Researcher: This site on the glycine cleavage system H protein of Phenylobacterium zucineum mixes acidic side chains, hydrophobic patches and exposed strand backbone. How does a nanobody satisfy all three?
Target: MRFTKDHEWVALDGDVATIGITAHAAEQLGDVVFVEVPEVGRQVKAGDAFAVVESVKAASDVYAPVTGEVVEANEALSGAPETVNAEPEAGGWFAKVRVADPAELDGLMDKAAYDAFVANS
Starting nanobody: QVQLQESGGGLVQAGGSLRLSCTYSGQTSYINPVGWFRQAPGKERETVATIRRIRGSTQYADAVKGRFTISRDNAKDTVYLEMNSLKPEDTAVYYCASLRNNLGRLTPENWGQGTQVTVSS

The predicted pose of the binder on its target:
């Protein structure tokens, strides 16, 4: 699992990356009340805002960690946005992207680097 | 990458009104939050108003509350700033910017070129 400075996580299985927000981000947001996931078929570039999460306290964009095509989106979050709080790094995933360039993941943090990044923030 | 262009500035008497436009283009129909900022001579650039894509929520600087209204028309890829009851203190170059929104923290990412607003006594 890889991590971004914008608190997204990425789990690669073959050439398909599953993407969500970290437990830290979900905790900082508080009670999530709204999620907008990307449309399947959308082409995204690394760094694009491609989803939105909103809590009672704040809203956040979710930025694509990788370049590729959205092949699946977690539409259940529209009806059950609290899943992001309950299972941020599991059932609370936002989208799956078929990765155009797997080398983009080499620039992302591993768990230890991300935990250090969060601790020093 | 979003590109932004302001228009609608000019000279107006105190108590008058202007509407500024910020037309945006570039990457996808999915746009980050947008803000209006202003910079008077010899002063730092300051936030005037922000608007988010989702739910259209807005925030205003205290100095402009009740007088200025930020709005967006996604069909025209445009964000507006309606400025009413203008005061000489509102004289500044007005800029629009796209914002990154990470856990509620809004930071400017791409700036327009600015449009001059001059309010005479």
């Amino acid at each position: 699992m890889r991590f971004t400075k914008d608190h997204e996580w990425v789990a690669l299985d073959g050439d398909v990356a599953t993407i969500g927000i970290t437990a830290h981000a979900a905790e900082q947001l508080g009670d999530v009340v709204f999620v907008e996931v990307p449309e399947v078929g959308r082409q995204v570039k690394a760094g694009d805002a491609f989803a939105v999460v909103e809590s009672v306290k704040a809203a956040s964009d979710v930025y694509a960690p990788v370049t590729g095509e959205v092949v699946e989106a977690n539409e259940a979050l529209s009806g059950a946005p609290e899943t992001v709080n309950a299972e941020p790094e599991a059932g609370g995933w936002f989208a799956k992207v078929r990765v155009a360039d797997p080398a983009e993941l080499d620039g992302l943090m591993d768990k230890a680097a991300y935990d250090a990044f969060v601790a020093n923030s | 990458q979003v590109q932004l262009q302001e228009s609608g500035g000019g000279l107006v008497q105190a108590g008058g009104s202007l509407r500024l436009s910020c037309t945006y283009s570039g990457q996808t129909s999915y746009i980050n939050p947008v803000g209006w900022f202003r910079q008077a001579p010899g002063k730092e650039r300051e936030t005037v108003a922000t608007i988010r894509r989702i739910r259209g929520s807005t925030q205003y600087a205290d100095a402009v509350k009740g007088r200025f209204t930020i709005s967006r028309d996604n069909a025209k890829d445009t964000v507006y700033l309606e400025m009413n009851s203008l005061k000489p203190e509102d004289t500044a170059v007005y800029y629009c910017a796209s914002l990154r929104n990470n856990l509620g923290r809004l930071t400017p990412e791409n700036w327009g070129q600015g449009t001059q607003v001059t309010v005479s006594s």

Modeller: The structures and binding effects here are inferred by computation, not observed. Numbering is sequential along each chain, and each trial modifies the incumbent, the best design so far.

Researcher: In the binder's CDR3, Arg100 forms a salt bridge with target Asp6 and touches Tyr63. Does R100L make a weaker binder?

Modeller: Yes, it is predicted to be weaker, with no reliable pose. Losing the charge pair is the likely cause.

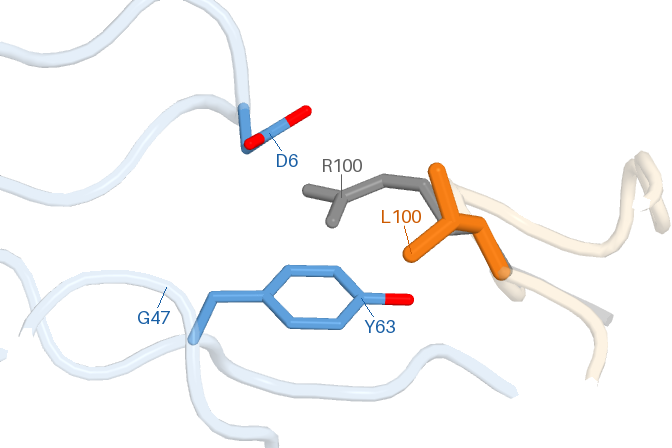
R100L (old side chain gray, new orange) with target Asp6, Gly47 and Tyr63 (blue). Each close-up shows one of several predicted models, with close polar atoms joined by dashes; the text goes by what most predictions agree on, which may be fewer bonds.

Researcher: Binder Asn101 hydrogen-bonds to target Ala59, Ser60, Asp61 and Tyr63, mostly through its backbone. Is N101L a gain-of-binding variant?

Modeller: Yes, it gains predicted binding and becomes the incumbent. Leucine keeps the backbone bonds to target Asp61 and Tyr63 and rests against Ala59 and Ser60, probably shielding the paired backbones from water. Binder Arg52 also gains a salt bridge to target Glu54.

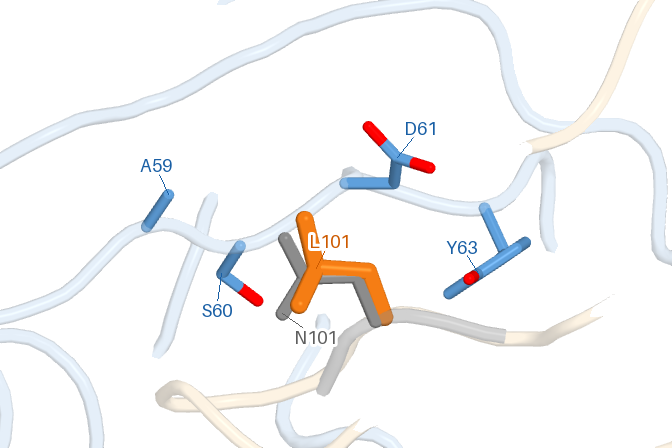
N101L with target Ala59, Ser60, Asp61 and Tyr63.

Researcher: Binder Arg52 and Arg100 pair with target acids, while Leu103 nestles among target His7, Ala25, Gln28 and Leu29. What affinity change is expected for R52H+R100W+L103F?

Modeller: A large decrease, with no dependable pose. Lost charges or aromatic crowding could each contribute.

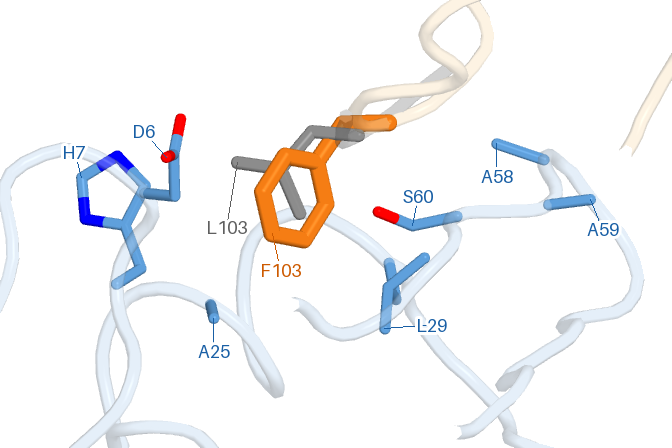
L103F with target His7, Ala25 and Leu29.

Researcher: Between the binder's Leu101 and Leu103, Asn102 hydrogen-bonds to target Asp6 and Ser60. Does L101V+N102M+L103Y weaken binding?

Modeller: Yes, greatly, in the prediction. Val101 touches target Asp61, Met102 meets target Asp6 and Tyr63, and Tyr103 occupies the leucine's site, but binder Arg52 and Arg53 lose their salt bridges. The altered loop may shift the whole nanobody.

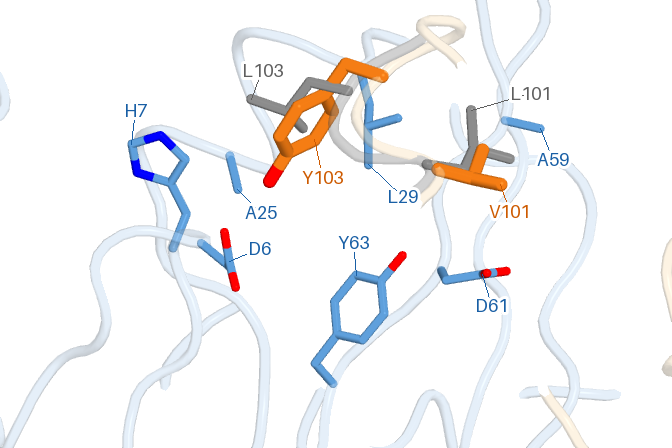
L101V+L103Y with target His7, Ala25, Leu29 and Asp61.

Researcher: Should N102I alone, replacing that hydrogen-bonding asparagine, count as a gain?

Modeller: No, predicted binding is about the same, so the incumbent stays. Isoleucine lies against target Asp6 and Tyr63, perhaps offsetting the lost hydrogen bonds.

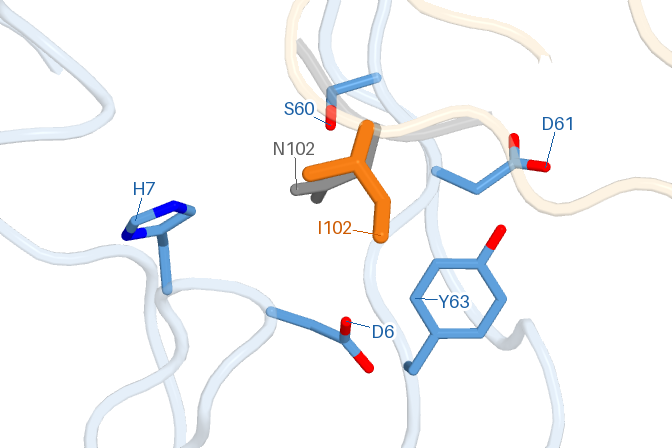
N102I with target Asp6, Ser60 and Tyr63.

Researcher: Binder Gln27 hydrogen-bonds to target Lys45, and Gly104 to the backbone of target Ala59. What is expected of Q27D+G104W?

Modeller: A large drop in predicted affinity, with no clear placement. Tryptophan may not fit where glycine approaches the strand, though the aspartate could also matter.

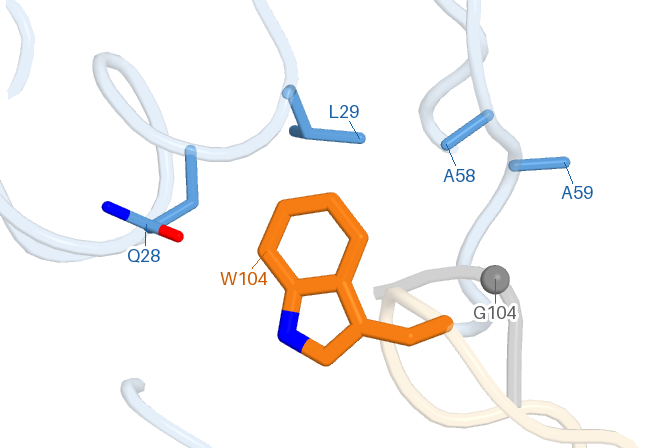
G104W with target Gln28, Leu29, Ala58 and Ala59.

Researcher: Binder Tyr30 leans on target Arg42, and Leu101 pairs with the target strand. Is Y30V+L101P a weaker binder?

Modeller: Yes, far weaker as modelled, and its pose is uncertain. Proline has no backbone NH to donate, which plausibly disrupts the pairing, but its effect is not isolated.

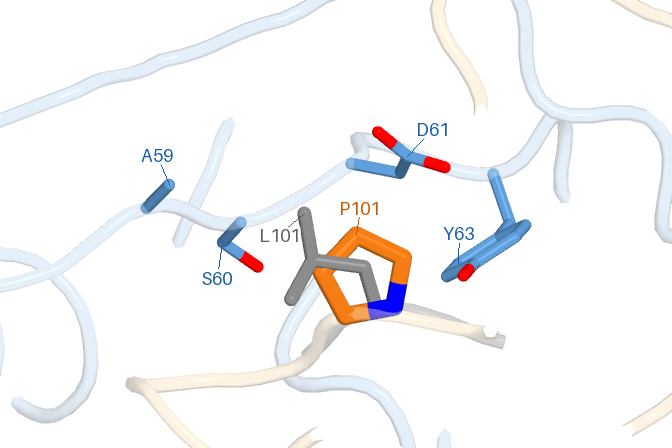
L101P with target Ala59, Ser60, Asp61 and Tyr63.

Researcher: Does L101V+N102V+L103V gain binding along the stretch that touches the target's strand, Asp6 and helix?

Modeller: No, it loses predicted binding. Val101 keeps its backbone bonds, but Val102 lacks the asparagine's hydrogen bonds and Val103 no longer reaches target His7. Valine may be too short to replace the leucines.

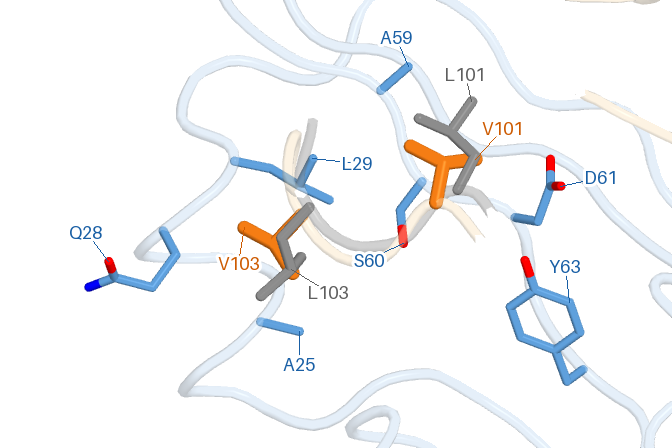
L101V+L103V with target Ala25, Gln28, Leu29, Ser60 and Asp61.

Researcher: Binder Pro33 grazes target Asp61, Thr58 has no lasting contact, and Asn102 still bonds to target Asp6 and Ser60. How should P33I+T58A+N102I change affinity?

Modeller: An increase is predicted, making this the incumbent. Ile102 touches target Asp6 and Tyr63, while Ile33 and Ala58 add no contacts. Binder Ser29 now meets target Asp48, and Asn32 bonds to target Asp61. Since N102I alone is neutral, the gain seems to need at least one other mutation, perhaps through reshaping CDR1.

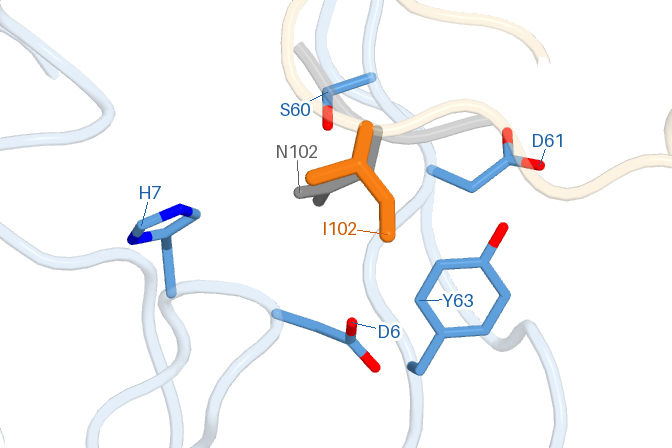
N102I with target Asp6, Asp61 and Tyr63.

Researcher: In CDR2, Arg55 touches target Phe34 and pairs with target Glu54. Does R55L weaken the binder?

Modeller: Yes, predicted binding falls sharply. Leucine still touches Phe34 but cannot pair with the acid, and binder Arg53 loses its bridge too. The charge probably helps position this loop.

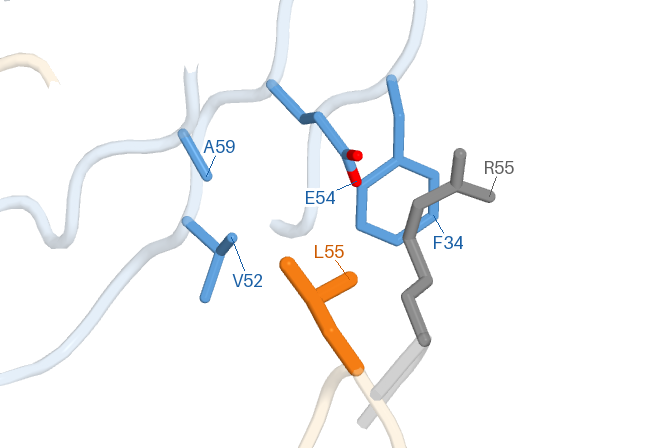
R55L with target Phe34, Val52 and Glu54.

Researcher: Binder Asn32 bonds to target Asp61, and Gly104 to target Ala59. Is N32R+G104Q a gain-of-binding variant?

Modeller: No, the computed loss is large. Gln104 keeps the backbone bond. Arg32 pairs with target Glu36, which binder Arg53 loses, and sits near target Arg42. Competition and charge repulsion are plausible, though neither mutation is tested alone.

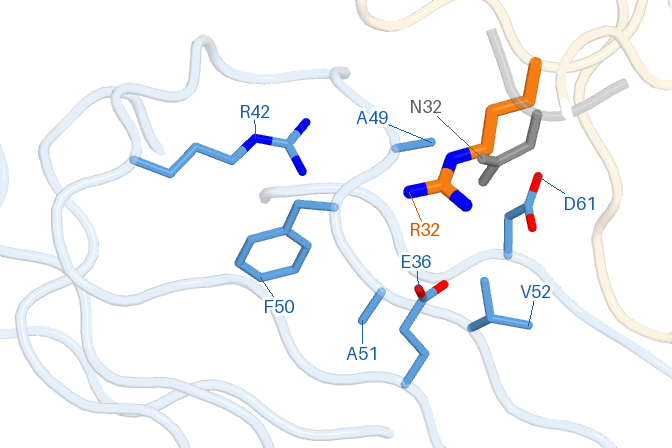
N32R with target Glu36, Arg42, Ala49 and Asp61.

Researcher: Binder Tyr30, Arg53 and Arg100 engage target Arg42, Glu36 and Asp6, respectively. What affinity change is expected for Y30E+R53N+R100Y?

Modeller: A steep decrease. Glu30 pairs with target Arg42, but Asn53 disengages, Tyr100 keeps only target Tyr63, and binder Arg52 switches from target Glu54 to Asp61. The new charge pairs apparently cannot replace the old.

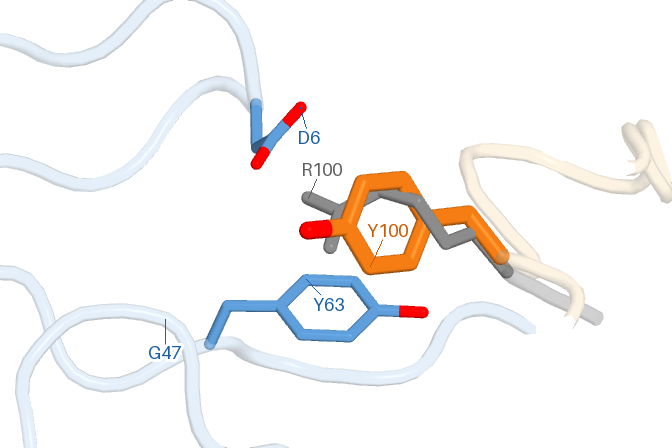
R100Y with target Asp6, Gly47 and Tyr63.

Researcher: Binder Leu101 covers target Ala59 and Ser60. Does L101A make binding weaker?

Modeller: Yes, much weaker by prediction. Alanine keeps backbone bonds to target Asp61 and Tyr63 but loses the packing, suggesting that the side chain's bulk matters.

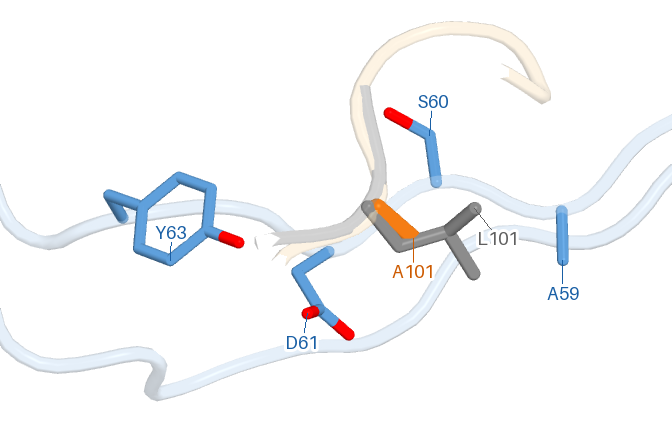
L101A with target Ala59, Ser60, Asp61 and Tyr63.

Researcher: In CDR1, Ile31 makes no consistent contact and Ile33 only brushes target Asp61. Does I31A+I33V gain binding?

Modeller: Yes, a gain is predicted, and it becomes the incumbent. Neither new residue adds contacts, but binder Thr28 now bonds through its backbone to target Arg42 and touches target Gln43 and Val44. Smaller side chains may let the loop settle closer.

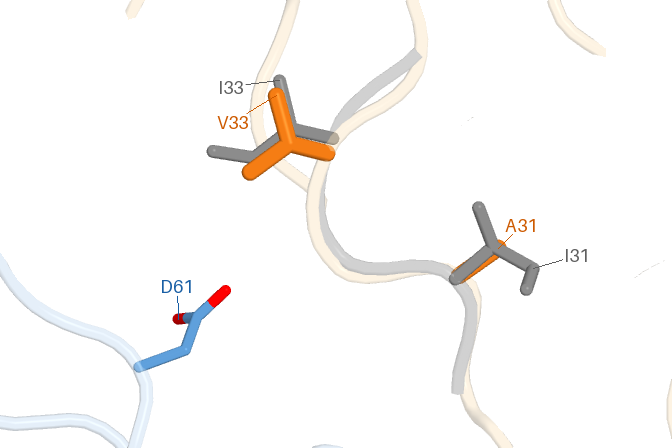
I31A+I33V with target Asp61.

Researcher: Besides that threonine and the strand-covering Leu101, consider binder Ile54, which touches target Phe34, Glu36 and Val52. What is expected of T28V+I54V+L101M?

Modeller: Lower predicted affinity. Val28 loses the threonine's contacts, including a hydrogen bond to target Asp48, and Val54 misses target Glu36. Met101 still covers the strand, so those losses may matter more, though the effects cannot be separated.

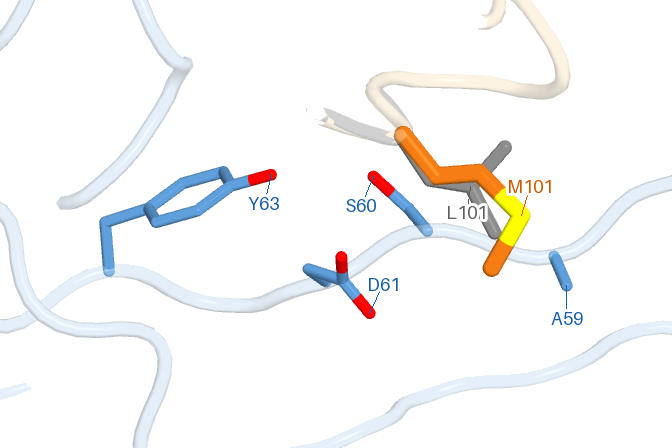
L101M with target Ala59, Ser60, Asp61 and Tyr63.

Researcher: Binder Leu103 sits among target His7, Ala25, Gln28 and Leu29. Does L103T weaken binding?

Modeller: Yes, the modelled loss is large. Threonine hydrogen-bonds to target Gln28 but leaves His7 and Leu29, and binder Thr28 loses contacts too. A small polar side chain probably underfills this pocket.

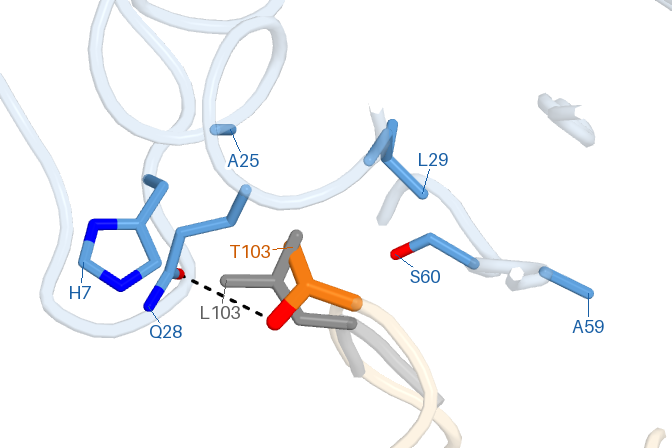
L103T with target His7, Ala25, Gln28 and Leu29.

Researcher: Which design is best overall?

Modeller: The one carrying I31A+P33V+T58A+N101L+N102I. It is predicted to bind far better than the start, with a confidently modelled interface.
Final sequence: QVQLQESGGGLVQAGGSLRLSCTYSGQTSYANVVGWFRQAPGKERETVATIRRIRGSAQYADAVKGRFTISRDNAKDTVYLEMNSLKPEDTAVYYCASLRLILGRLTPENWGQGTQVTVSS

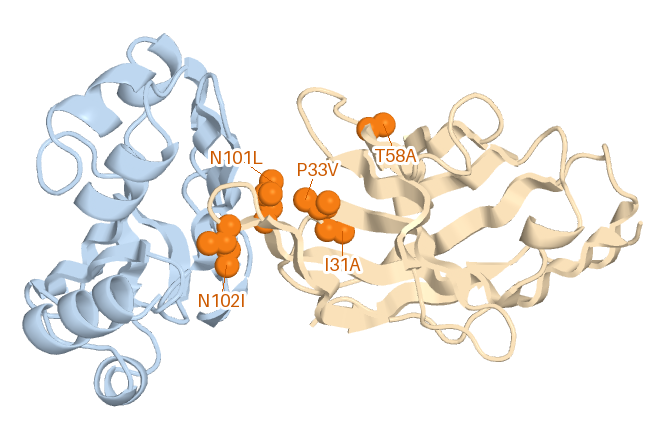
The final complex, with the target pale blue, the binder pale orange and side chains that differ from the start as orange spheres.

Researcher: What does this target want from a binder?

Modeller: The predictions favor a CDR3 whose backbone pairs with the target strand around Ala59 to Asp61, with binder Leu101 covering that strand and Leu103 filling the neighboring pocket. Binder position 102 accepts asparagine or isoleucine.

They also favor arginines facing the acids: binder Arg100 at target Asp6, Arg53 at target Glu36, and Arg52 and Arg55 at target Glu54. Binder Ile54 supplies hydrophobic contact. In CDR1, Thr28 and Asn32 provide hydrogen bonds, and smaller residues at 31 and 33 help as a pair.

They argue against removing the charge at binder positions 55 or 100, or shrinking either CDR3 leucine. Proline at 101, aromatics at 103, arginine at 32 and replacements for Gly104 also look risky, although that evidence comes only from combined mutations.